Binder mutations against the SprT-like domain of a Nostocales protein, worked through one mutant at a time

The chemical problem here is a greasy surface with a polar rim. The target is the SprT-like domain-containing protein from Nostocales, and the site is built mostly from its helices. The middle is lined with leucine, alanine and phenylalanine side chains, which offer shape and oil but very little to hydrogen bond with. Around them sit lysines, a serine, glutamines and a histidine, which can reward a well-placed polar or acidic group. A binder therefore has to bury the right hydrophobic side chains in the middle and still satisfy the charges at the edge. All of the structures and binding effects below came out of a computer; nobody measured them.

Target sequence: MNLKTLQQSCQKWQQILKLMDWDVSVKVVSSEEIDDAEGLVTWDLGKKVADIKIAKPEEYSTDAMRPHNIEHTLVHELLHLHFAPFNVKAGLKATSQEQAINAIAEALVNLKKQR

Starting binder, a 63-residue minibinder: NELKEYLAFLDRREKLFEILFREVSPEDNEKVEKAIRQFRRAFRALKRKVRKELKEEEEEEEE

Predicted structure:
């Protein structure tokens, strides 16, 4: 997925997720820049500005062709913005919130794919 | 209390996400209801942990 397609997908998902009041930028970066994560979001809640970094898909396919789920990663990072007012950073609550975000992202992407 | 506010916030987000799921696929009720059950499981687990912590806090404060 090239950068233009990723930016268009982000705008479409902002509409689906009702995040159109956020100014979101998205970039493809090396996974090393984000500590070998698939994605990272940082935000300023007061300004409703966010930056999403998505790891290059080729950095995950060194031994076999397997799909890099960039769309799932993008939706996951966007969903953090819905939880930004209560940004839970540590403990069992943070882990449980991350699991809930992941479950929502997986379900939404799967529903859209099966359309 | 911040935990009470978080719990109310989570209830509002759960309702929001139910709306989002139904808007994504309005004609496929079976798949939508399955997806809603899946995310509700994770949300309920999160809410249980918050409620447990809230109850422990209230018991300590009232004693």
């Amino acid at each position: 997925m090239n950068l233009k397609t990723l930016q268009q997908s982000c705008q479409k998902w902002q509409q689906i997720l009702k995040l159109m009041d956020w100014d979101v930028s998205v970039k493809v970066v090396s996974s090393e820049e984000i500590d070998d994560a698939e994605g990272l979001v940082t935000w300023d809640l007061g300004k409703k500005v966010a930056d999403i970094k998505i790891a290059k898909p080729e950095e995950y396919s060194t031994d076999a062709m397997r799909p890099h789920n960039i769309e799932h990663t993008l939706v996951h990072e966007l969903l953090h913005l819905h939880f930004a007012p209560f940004n839970v950073k540590a403990g069992l609550k943070a882990t449980s919130q991350e699991q809930a975000i992941n479950a929502i992202a997986e379900a939404l992407v799967n529903l859209k794919k099966q359309r | 209390n911040e935990l009470k506010e978080y719990l109310a916030f989570l209830d509002r987000r759960e309702k929001l996400f139910e709306i989002l799921f139904r808007e994504v696929s309005p004609e496929d009720n079976e798949k939508v209801e399955k997806a809603i059950r899946q995310f509700r499981r994770a949300f309920r687990a999160l809410k249980r942990k918050v409620r447990k912590e809230l109850k422990e806090e209230e018991e300590e404060e009232e004693e």

The starting binder lay on the target with two helices. On helix 1, Phe9, Phe17 and Phe21 covered the greasy middle, while Glu23 formed a salt bridge with the target's Lys18. On helix 2, Phe39, Phe43 and Leu46 continued the hydrophobic face, and Glu53 paired with the target's Lys93. Each mutant below was compared with the parent sequence, meaning the best design up to that point.

Per the run, Leu46Asp appeared to compromise predicted binding. Position 46 is on helix 2, where the parent leucine lay against the target's Ser96 and Gln97. The aspartate made a hydrogen bond to Ser96 but lost its contact with Gln97. A likely reason is that one new hydrogen bond did not repay swapping a greasy side chain for a charged one. The parent sequence kept its leucine.

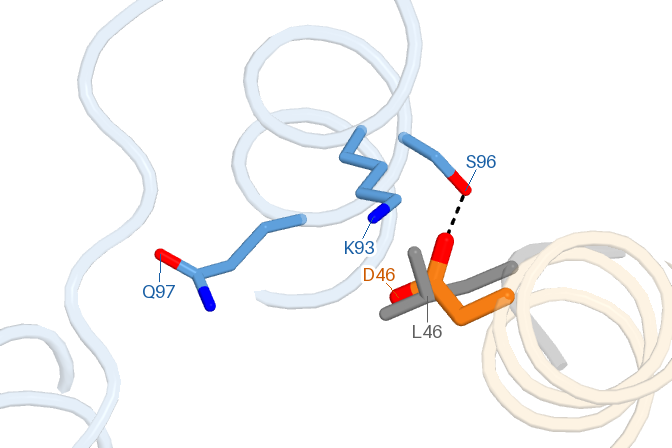
Leu46Asp with the target's Lys93, Ser96 and Gln97; in the close-ups the old side chain is gray, the new one orange and the target's residues blue. Only one of the repeated predictions is pictured each time, with dashes for its possible hydrogen bonds; only those that persist from model to model count as bonds in the text.

With Leu20Ile, the binder was predicted to grip the target better. This residue is on helix 1, and the parent leucine touched the target's Leu17 and Lys18. The isoleucine kept both and added Ile16 and Leu108. Elsewhere, the binder's Lys49 gained contact with the target's Leu92, while its Leu16 lost His82. The two side chains are equally greasy and the same size, so the benefit probably came from the branched shape reaching more of the hydrophobic surface. Leu20Ile was carried forward into the parent sequence.

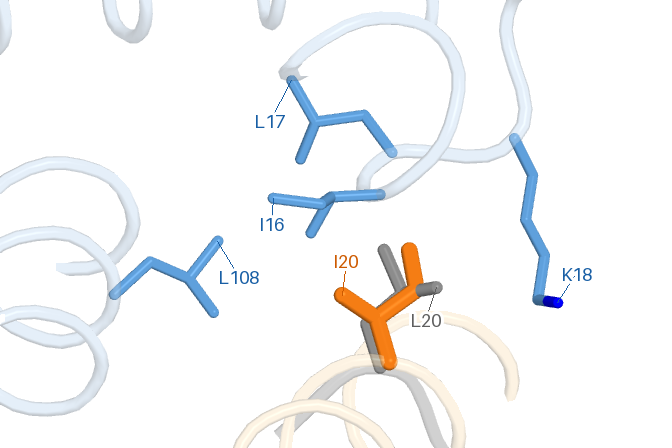
Leu20Ile with the target's Ile16, Leu17, Lys18 and Leu108.

What Phe21Lys did, basically, was reduce predicted binding. In the parent, Phe21 on helix 1 rested against the target's Ile104, Ala107 and Leu108, which is about as oily as this site gets. The lysine touched only Leu111. On helix 2, the binder's Phe43 also lost Ala100 and its Val50 lost Lys93. The simplest inference is that a positive charge is costly beside a patch that has nothing to pair with it. The mutation was dropped.

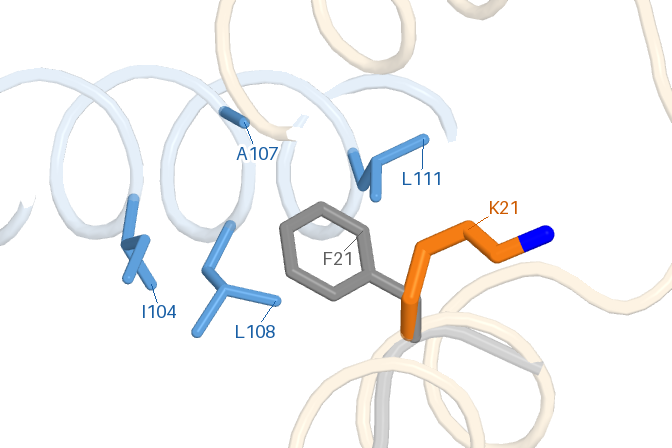
Phe21Lys with the target's Ile104, Ala107, Leu108 and Leu111.

Arg13Met/Phe43Leu against the target: no real effect predicted. Arg13, on helix 1, had contacted the target's His82 and hydrogen bonded to its backbone; the methionine only grazed that residue. Phe43, on helix 2, had covered the target's Phe83, Ala100 and Ile104, and the leucine kept only light contact with the first two. The binder's Phe9 also lost Pro85. With that much contact gone, a level result is surprising, and the contacts don't explain it. Nor can the pair show whether one mutation offset the other. The parent sequence was unchanged.

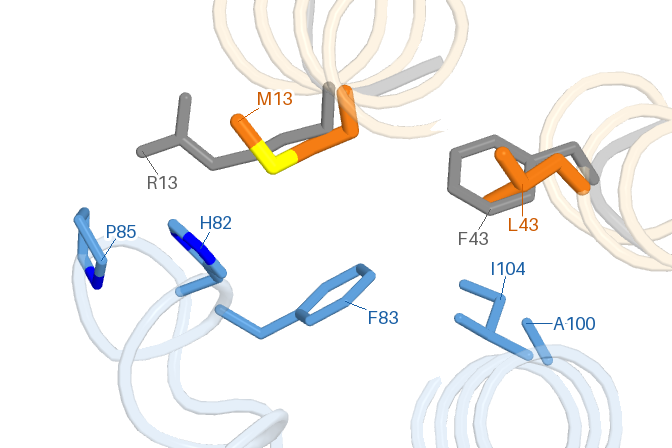
Arg13Met and Phe43Leu with the target's His82, Phe83, Pro85, Ala100 and Ile104.

Per the run, Lys49Val appeared to boost predicted binding. The parent lysine, on helix 2, touched the target's Leu92 and hydrogen bonded to Ser96. The valine gave up the hydrogen bond, kept Leu92 and added contact with Lys93. One plausible reason is charge: the lysine sat in the neighborhood of the target's own Lys93, and a neutral side chain removes that repulsion. The valine became part of the parent sequence.

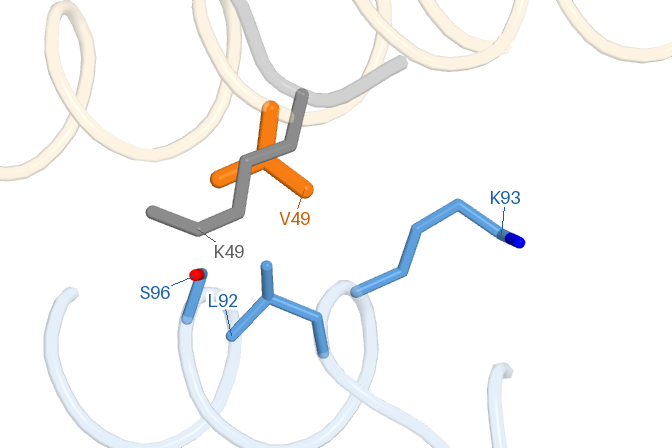
Lys49Val with the target's Leu92, Lys93 and Ser96.

With Phe9His, the binder was predicted to grip the target about the same. Phe9 is on helix 1 and had lain against the target's Phe83, Pro85 and Phe86. The histidine held on to Phe86 alone but formed a hydrogen bond to the backbone of His82. Nearby, the binder's Arg13 gained a hydrogen bond to His82, while its Phe17 lost Phe83. The new polar contacts may have roughly paid for the lost hydrophobic ones. Phe9 stayed in the parent sequence.

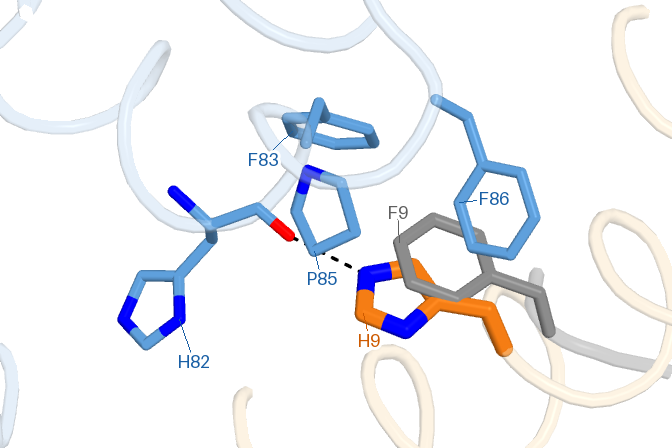
Phe9His with the target's His82, Phe83, Pro85 and Phe86.

What Arg13Leu did, basically, was leave predicted binding as it was. The parent arginine contacted the target's His82 and hydrogen bonded to its backbone. The leucine lost that bond, still touched His82 and added Phe83, while the binder's Phe43 lost Ala100. The likely reading is an even trade of a polar contact for a greasy one, which suggests that the arginine's hydrogen bond is not essential. The arginine was retained.

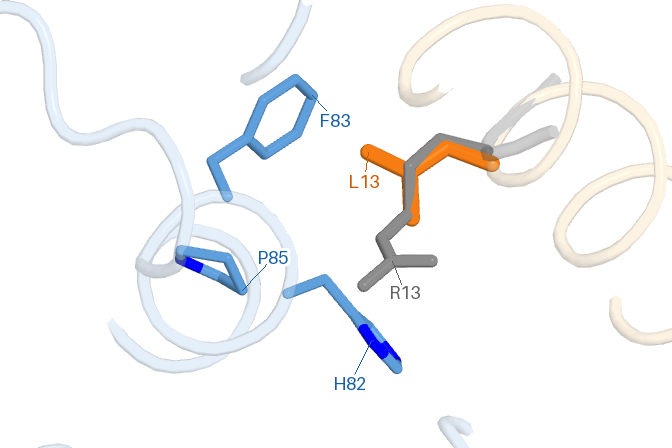
Arg13Leu with the target's His82, Phe83 and Pro85.

Lys31Asn against the target: no effect, as far as the prediction goes. Position 31 is near the start of helix 2, and the parent lysine only brushed the target's Leu111 and Gln114. The asparagine made a hydrogen bond to Gln114, and the binder's Gln38 gained contact with Ala107. A single polar contact in place of a loose one is probably too small a change to matter. The parent sequence did not change.

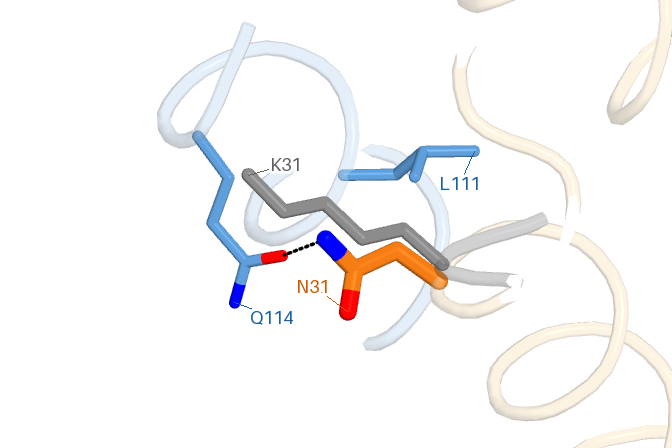
Lys31Asn with the target's Leu111 and Gln114.

Per the run, Leu16Met appeared to be neutral for predicted binding. On helix 1, the parent leucine lay against the target's Lys18, whereas the methionine lay against His82 instead. Both side chains are hydrophobic and similar in size, so exchanging one neighbor for another plausibly came out even. The leucine stayed.

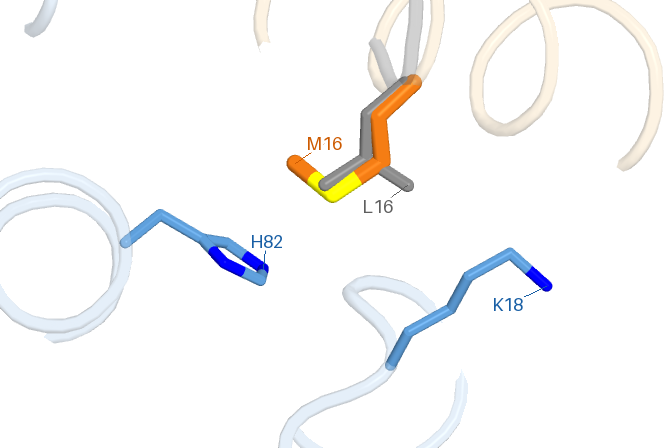
Leu16Met with the target's Lys18 and His82.

With Glu23Val, the binder was predicted to grip the target worse. Glu23 is toward the end of helix 1, and its job in the parent was a salt bridge with the target's Lys18. The valine had no lasting contact with the target at all. Losing the one acidic partner of that lysine is the likely cause, since a greasy side chain cannot answer a positive charge. The mutation was not kept.

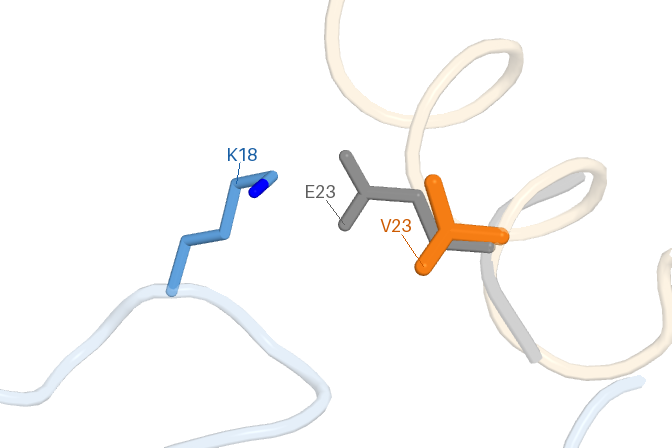
Glu23Val with the target's Lys18.

What Glu5Ile did, basically, was leave predicted binding unchanged. Glu5 is near the start of helix 1, where it rested against the target's Phe86. The isoleucine rested against the same phenylalanine. The glutamate's charge had no partner on the target here, which may be why removing it neither helped nor hurt. The parent sequence kept the glutamate.

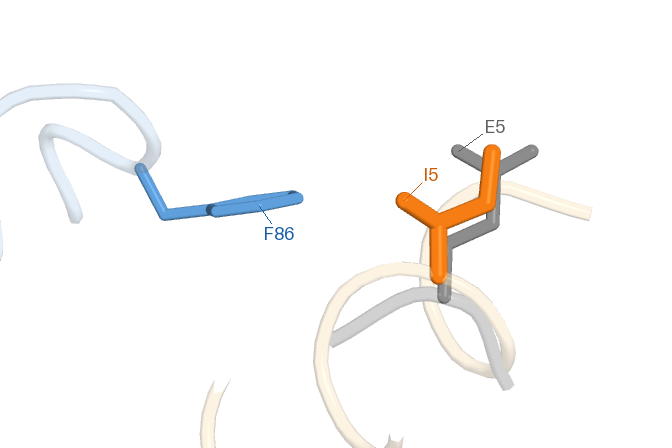
Glu5Ile with the target's Phe86.

Lys31Arg against the target: no effect predicted. This was the same helix 2 position as in the asparagine mutant. Where the lysine had only brushed Leu111 and Gln114, the arginine contacted both firmly and hydrogen bonded to the backbone of the target's Asn110 and Leu111. That is a clear gain in contacts without a gain in predicted binding. Perhaps it costs a long, flexible side chain as much to be pinned down as the contacts return. The lysine remained.

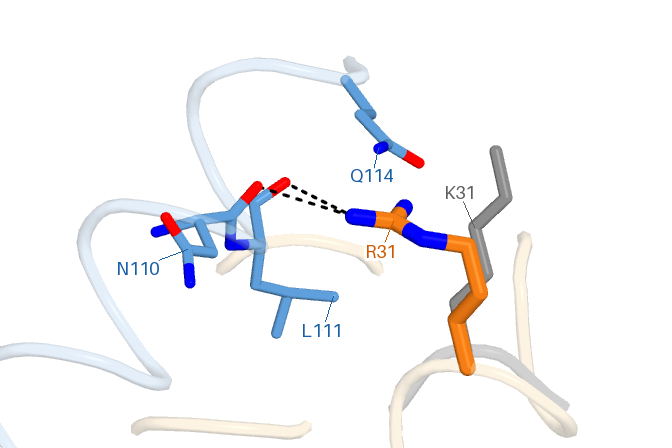
Lys31Arg with the target's Asn110, Leu111 and Gln114.

Per the run, Glu23Asp/Ala35Val appeared to compromise predicted binding. At position 23, the shorter acid still formed the salt bridge with the target's Lys18. At position 35, on helix 2, the parent alanine had just grazed Ala107, while the valine lay against both Ala107 and Leu111. The surroundings shifted too: the binder's Phe21 and Lys31 gained Leu111, but Ile20 lost Leu108, and Ser25 and Val32 lost Leu111. The larger valine may have pushed neighboring side chains out of place, but the two mutations were never separated, so neither can be blamed. Both were dropped.

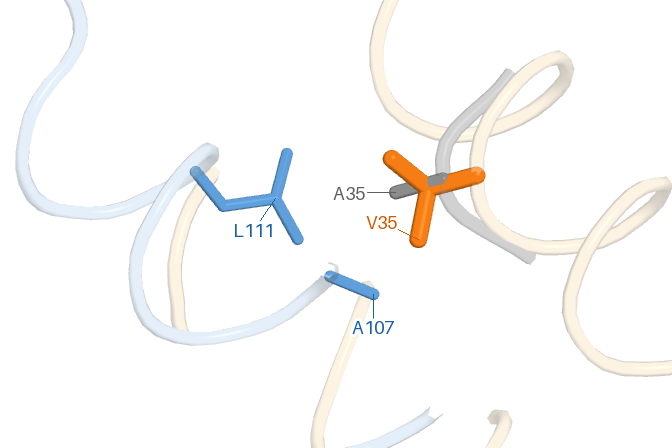
Ala35Val, from the Glu23Asp/Ala35Val mutant, with the target's Ala107 and Leu111.

With Phe39Ile, the binder was predicted to grip the target better. Phe39 is on helix 2 and had touched the target's Ile104. The isoleucine kept that contact and added Ala103. The binder's Phe21 and Ala35 gained Leu111, whereas Ile20 lost Leu108, and Ser25 and Val32 lost Leu111. Those shifts much resemble the ones in the previous mutant, so they are unlikely to decide the result by themselves. A better guess is that the smaller, branched side chain fits more easily against the small Ala103. Phe39Ile was carried forward.

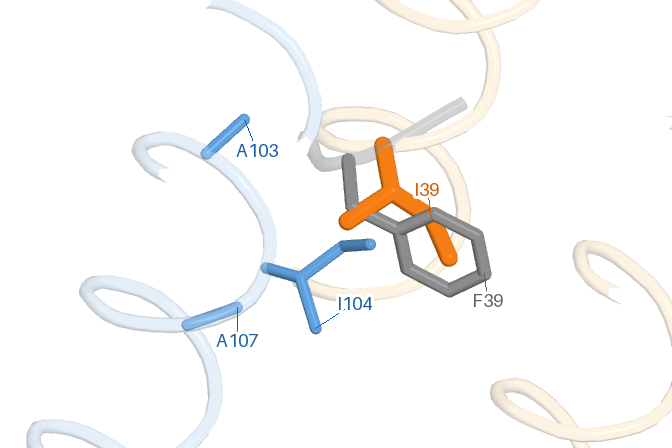
Phe39Ile with the target's Ala103, Ile104 and Ala107.

What Leu3Asn did, basically, was leave predicted binding where it was. Leu3 is near the start of helix 1, lying against the target's Lys93. The asparagine formed a hydrogen bond to that lysine instead. A lysine has both a greasy stem and a charged tip, so it can plausibly accommodate either kind of neighbor. The leucine stayed in the parent sequence.

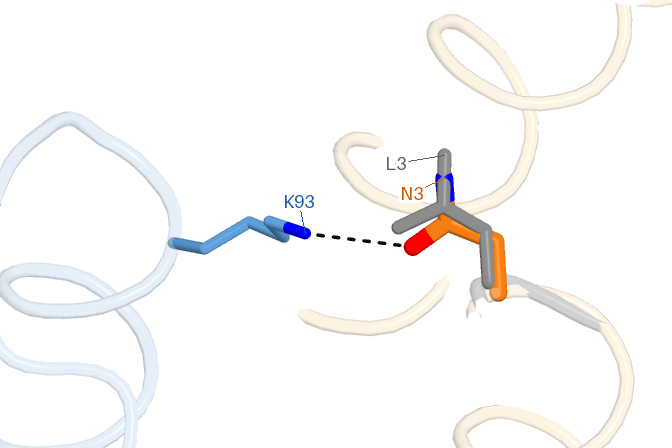
Leu3Asn with the target's Lys93.

Glu27Asp against the target: no effect, according to the prediction. Glu27 is in the loop between the two helices and had no lasting contact with the target, and neither did the aspartate. With the charge preserved and nothing nearby to feel the shorter side chain, a level result is what one would expect. The parent sequence was unchanged.

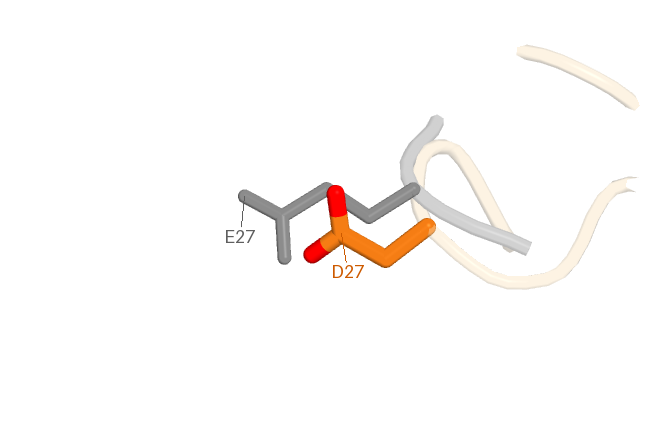
Glu27Asp, with no target residue close enough to be drawn.

Per the run, Phe21Ala/Val24Ile appeared to boost predicted binding. Both positions are on helix 1. The parent Phe21 had covered the target's Ile104, Ala107, Leu108 and Leu111, and the alanine only skimmed the two leucines. Val24 had touched Leu111 alone, while the isoleucine reached Ile16, Leu108, Leu111 and Lys112. The binder's Ile20 regained Leu108, Ser25 and Val32 regained Leu111, and Ile39 lost Ala103. Perhaps removing the bulky ring made room for the larger side chain at 24, but neither mutation was tried alone, so the credit belongs to the pair. Both entered the parent sequence.

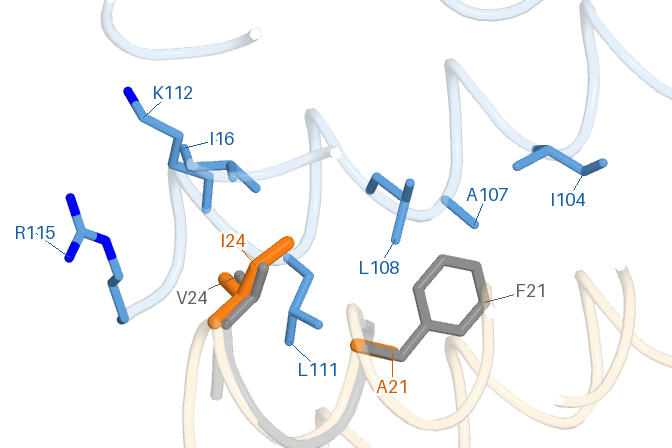
Phe21Ala and Val24Ile with the target's Ile16, Ile104, Ala107, Leu108, Leu111, Lys112 and Arg115.

With Val32Ala, the binder was predicted to grip the target about the same. The parent valine, on helix 2, lay against the target's Leu111, and the alanine barely reached it. Other binder side chains also cover Leu111, which may be why this one could shrink without a visible penalty. The valine was retained.

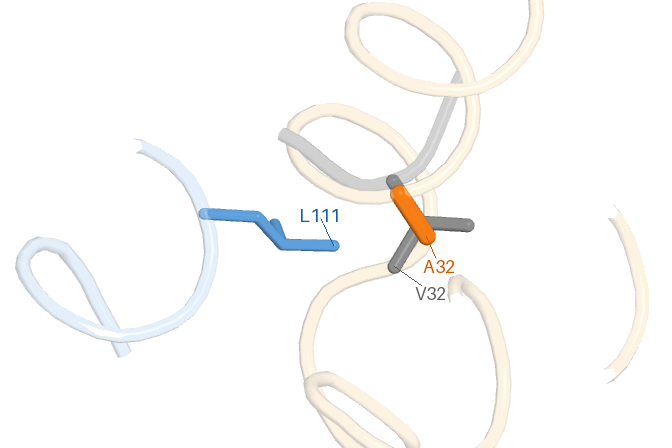
Val32Ala with the target's Leu111.

What Phe43Tyr did, basically, was reduce predicted binding. On helix 2, the tyrosine touched the same two target residues as the parent phenylalanine, Phe83 and Ile104. The binder's Phe17 exchanged Phe83 for Leu108. The ring is the same, so the likely culprit is the added hydroxyl, a polar group placed in greasy surroundings with no hydrogen bond to the target. Phe43 stayed.

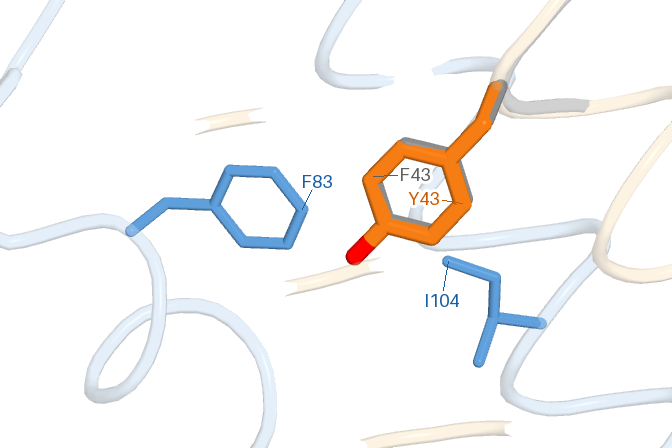
Phe43Tyr with the target's Phe83 and Ile104.

That leaves the parent sequence with Leu20Ile, Phe21Ala, Val24Ile, Phe39Ile and Lys49Val as the best design overall. It was predicted to bind far better than the starting binder, and its modelled pose was a confident one. Whether it binds in a test tube is unknown.

Best design: NELKEYLAFLDRREKLFEIIAREISPEDNEKVEKAIRQIRRAFRALKRVVRKELKEEEEEEEE

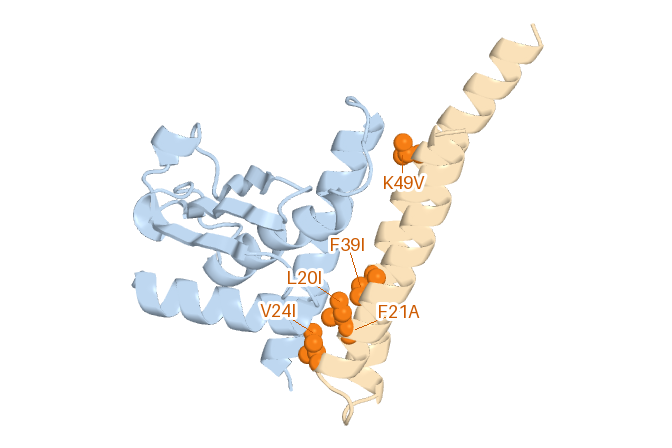
The whole final complex, with the target in pale blue, the binder in pale orange, and the side chains that differ from the start shown as orange spheres.

So what does this target want from a binder? In the greasy middle, the predictions favor branched, medium-sized hydrophobics that match the surface: isoleucine at 20, against the target's Ile16, Leu17 and Leu108, and isoleucine at 39, against Ile104. Isoleucine at 24 together with alanine at 21 was also favored, though only as a pair. Lysine at 21 was not, so that spot seems to tolerate a small neutral residue better than a charge. Position 43 should stay purely hydrophobic: tyrosine was predicted to be worse, while leucine held level, though only alongside Arg13Met.

Along the part of helix 2 that faces the target's Leu92, Lys93 and Ser96, the predictions favor leucine over aspartate at 46 and valine over lysine at 49. A hydrogen bond to Ser96 did not make up for a poorly suited side chain in either case.

At the rim, charge matters where it has a partner. Keep glutamate at 23 for the target's Lys18: valine was predicted to be worse, and aspartate came out worse too, though only in company with Ala35Val. Glu53 makes a similar pairing with Lys93, but it was never varied, so its value is untested even by computation.

Positions 3, 5, 9, 13, 16, 31 and 32 looked forgiving for the substitutions tried, as did 27, which is out of reach of the target. Those are reasonable places to adjust other properties. Above all, the predictions advise against putting a charge or an unpaired polar group into the oily center, and against counting contacts as if each were worth the same.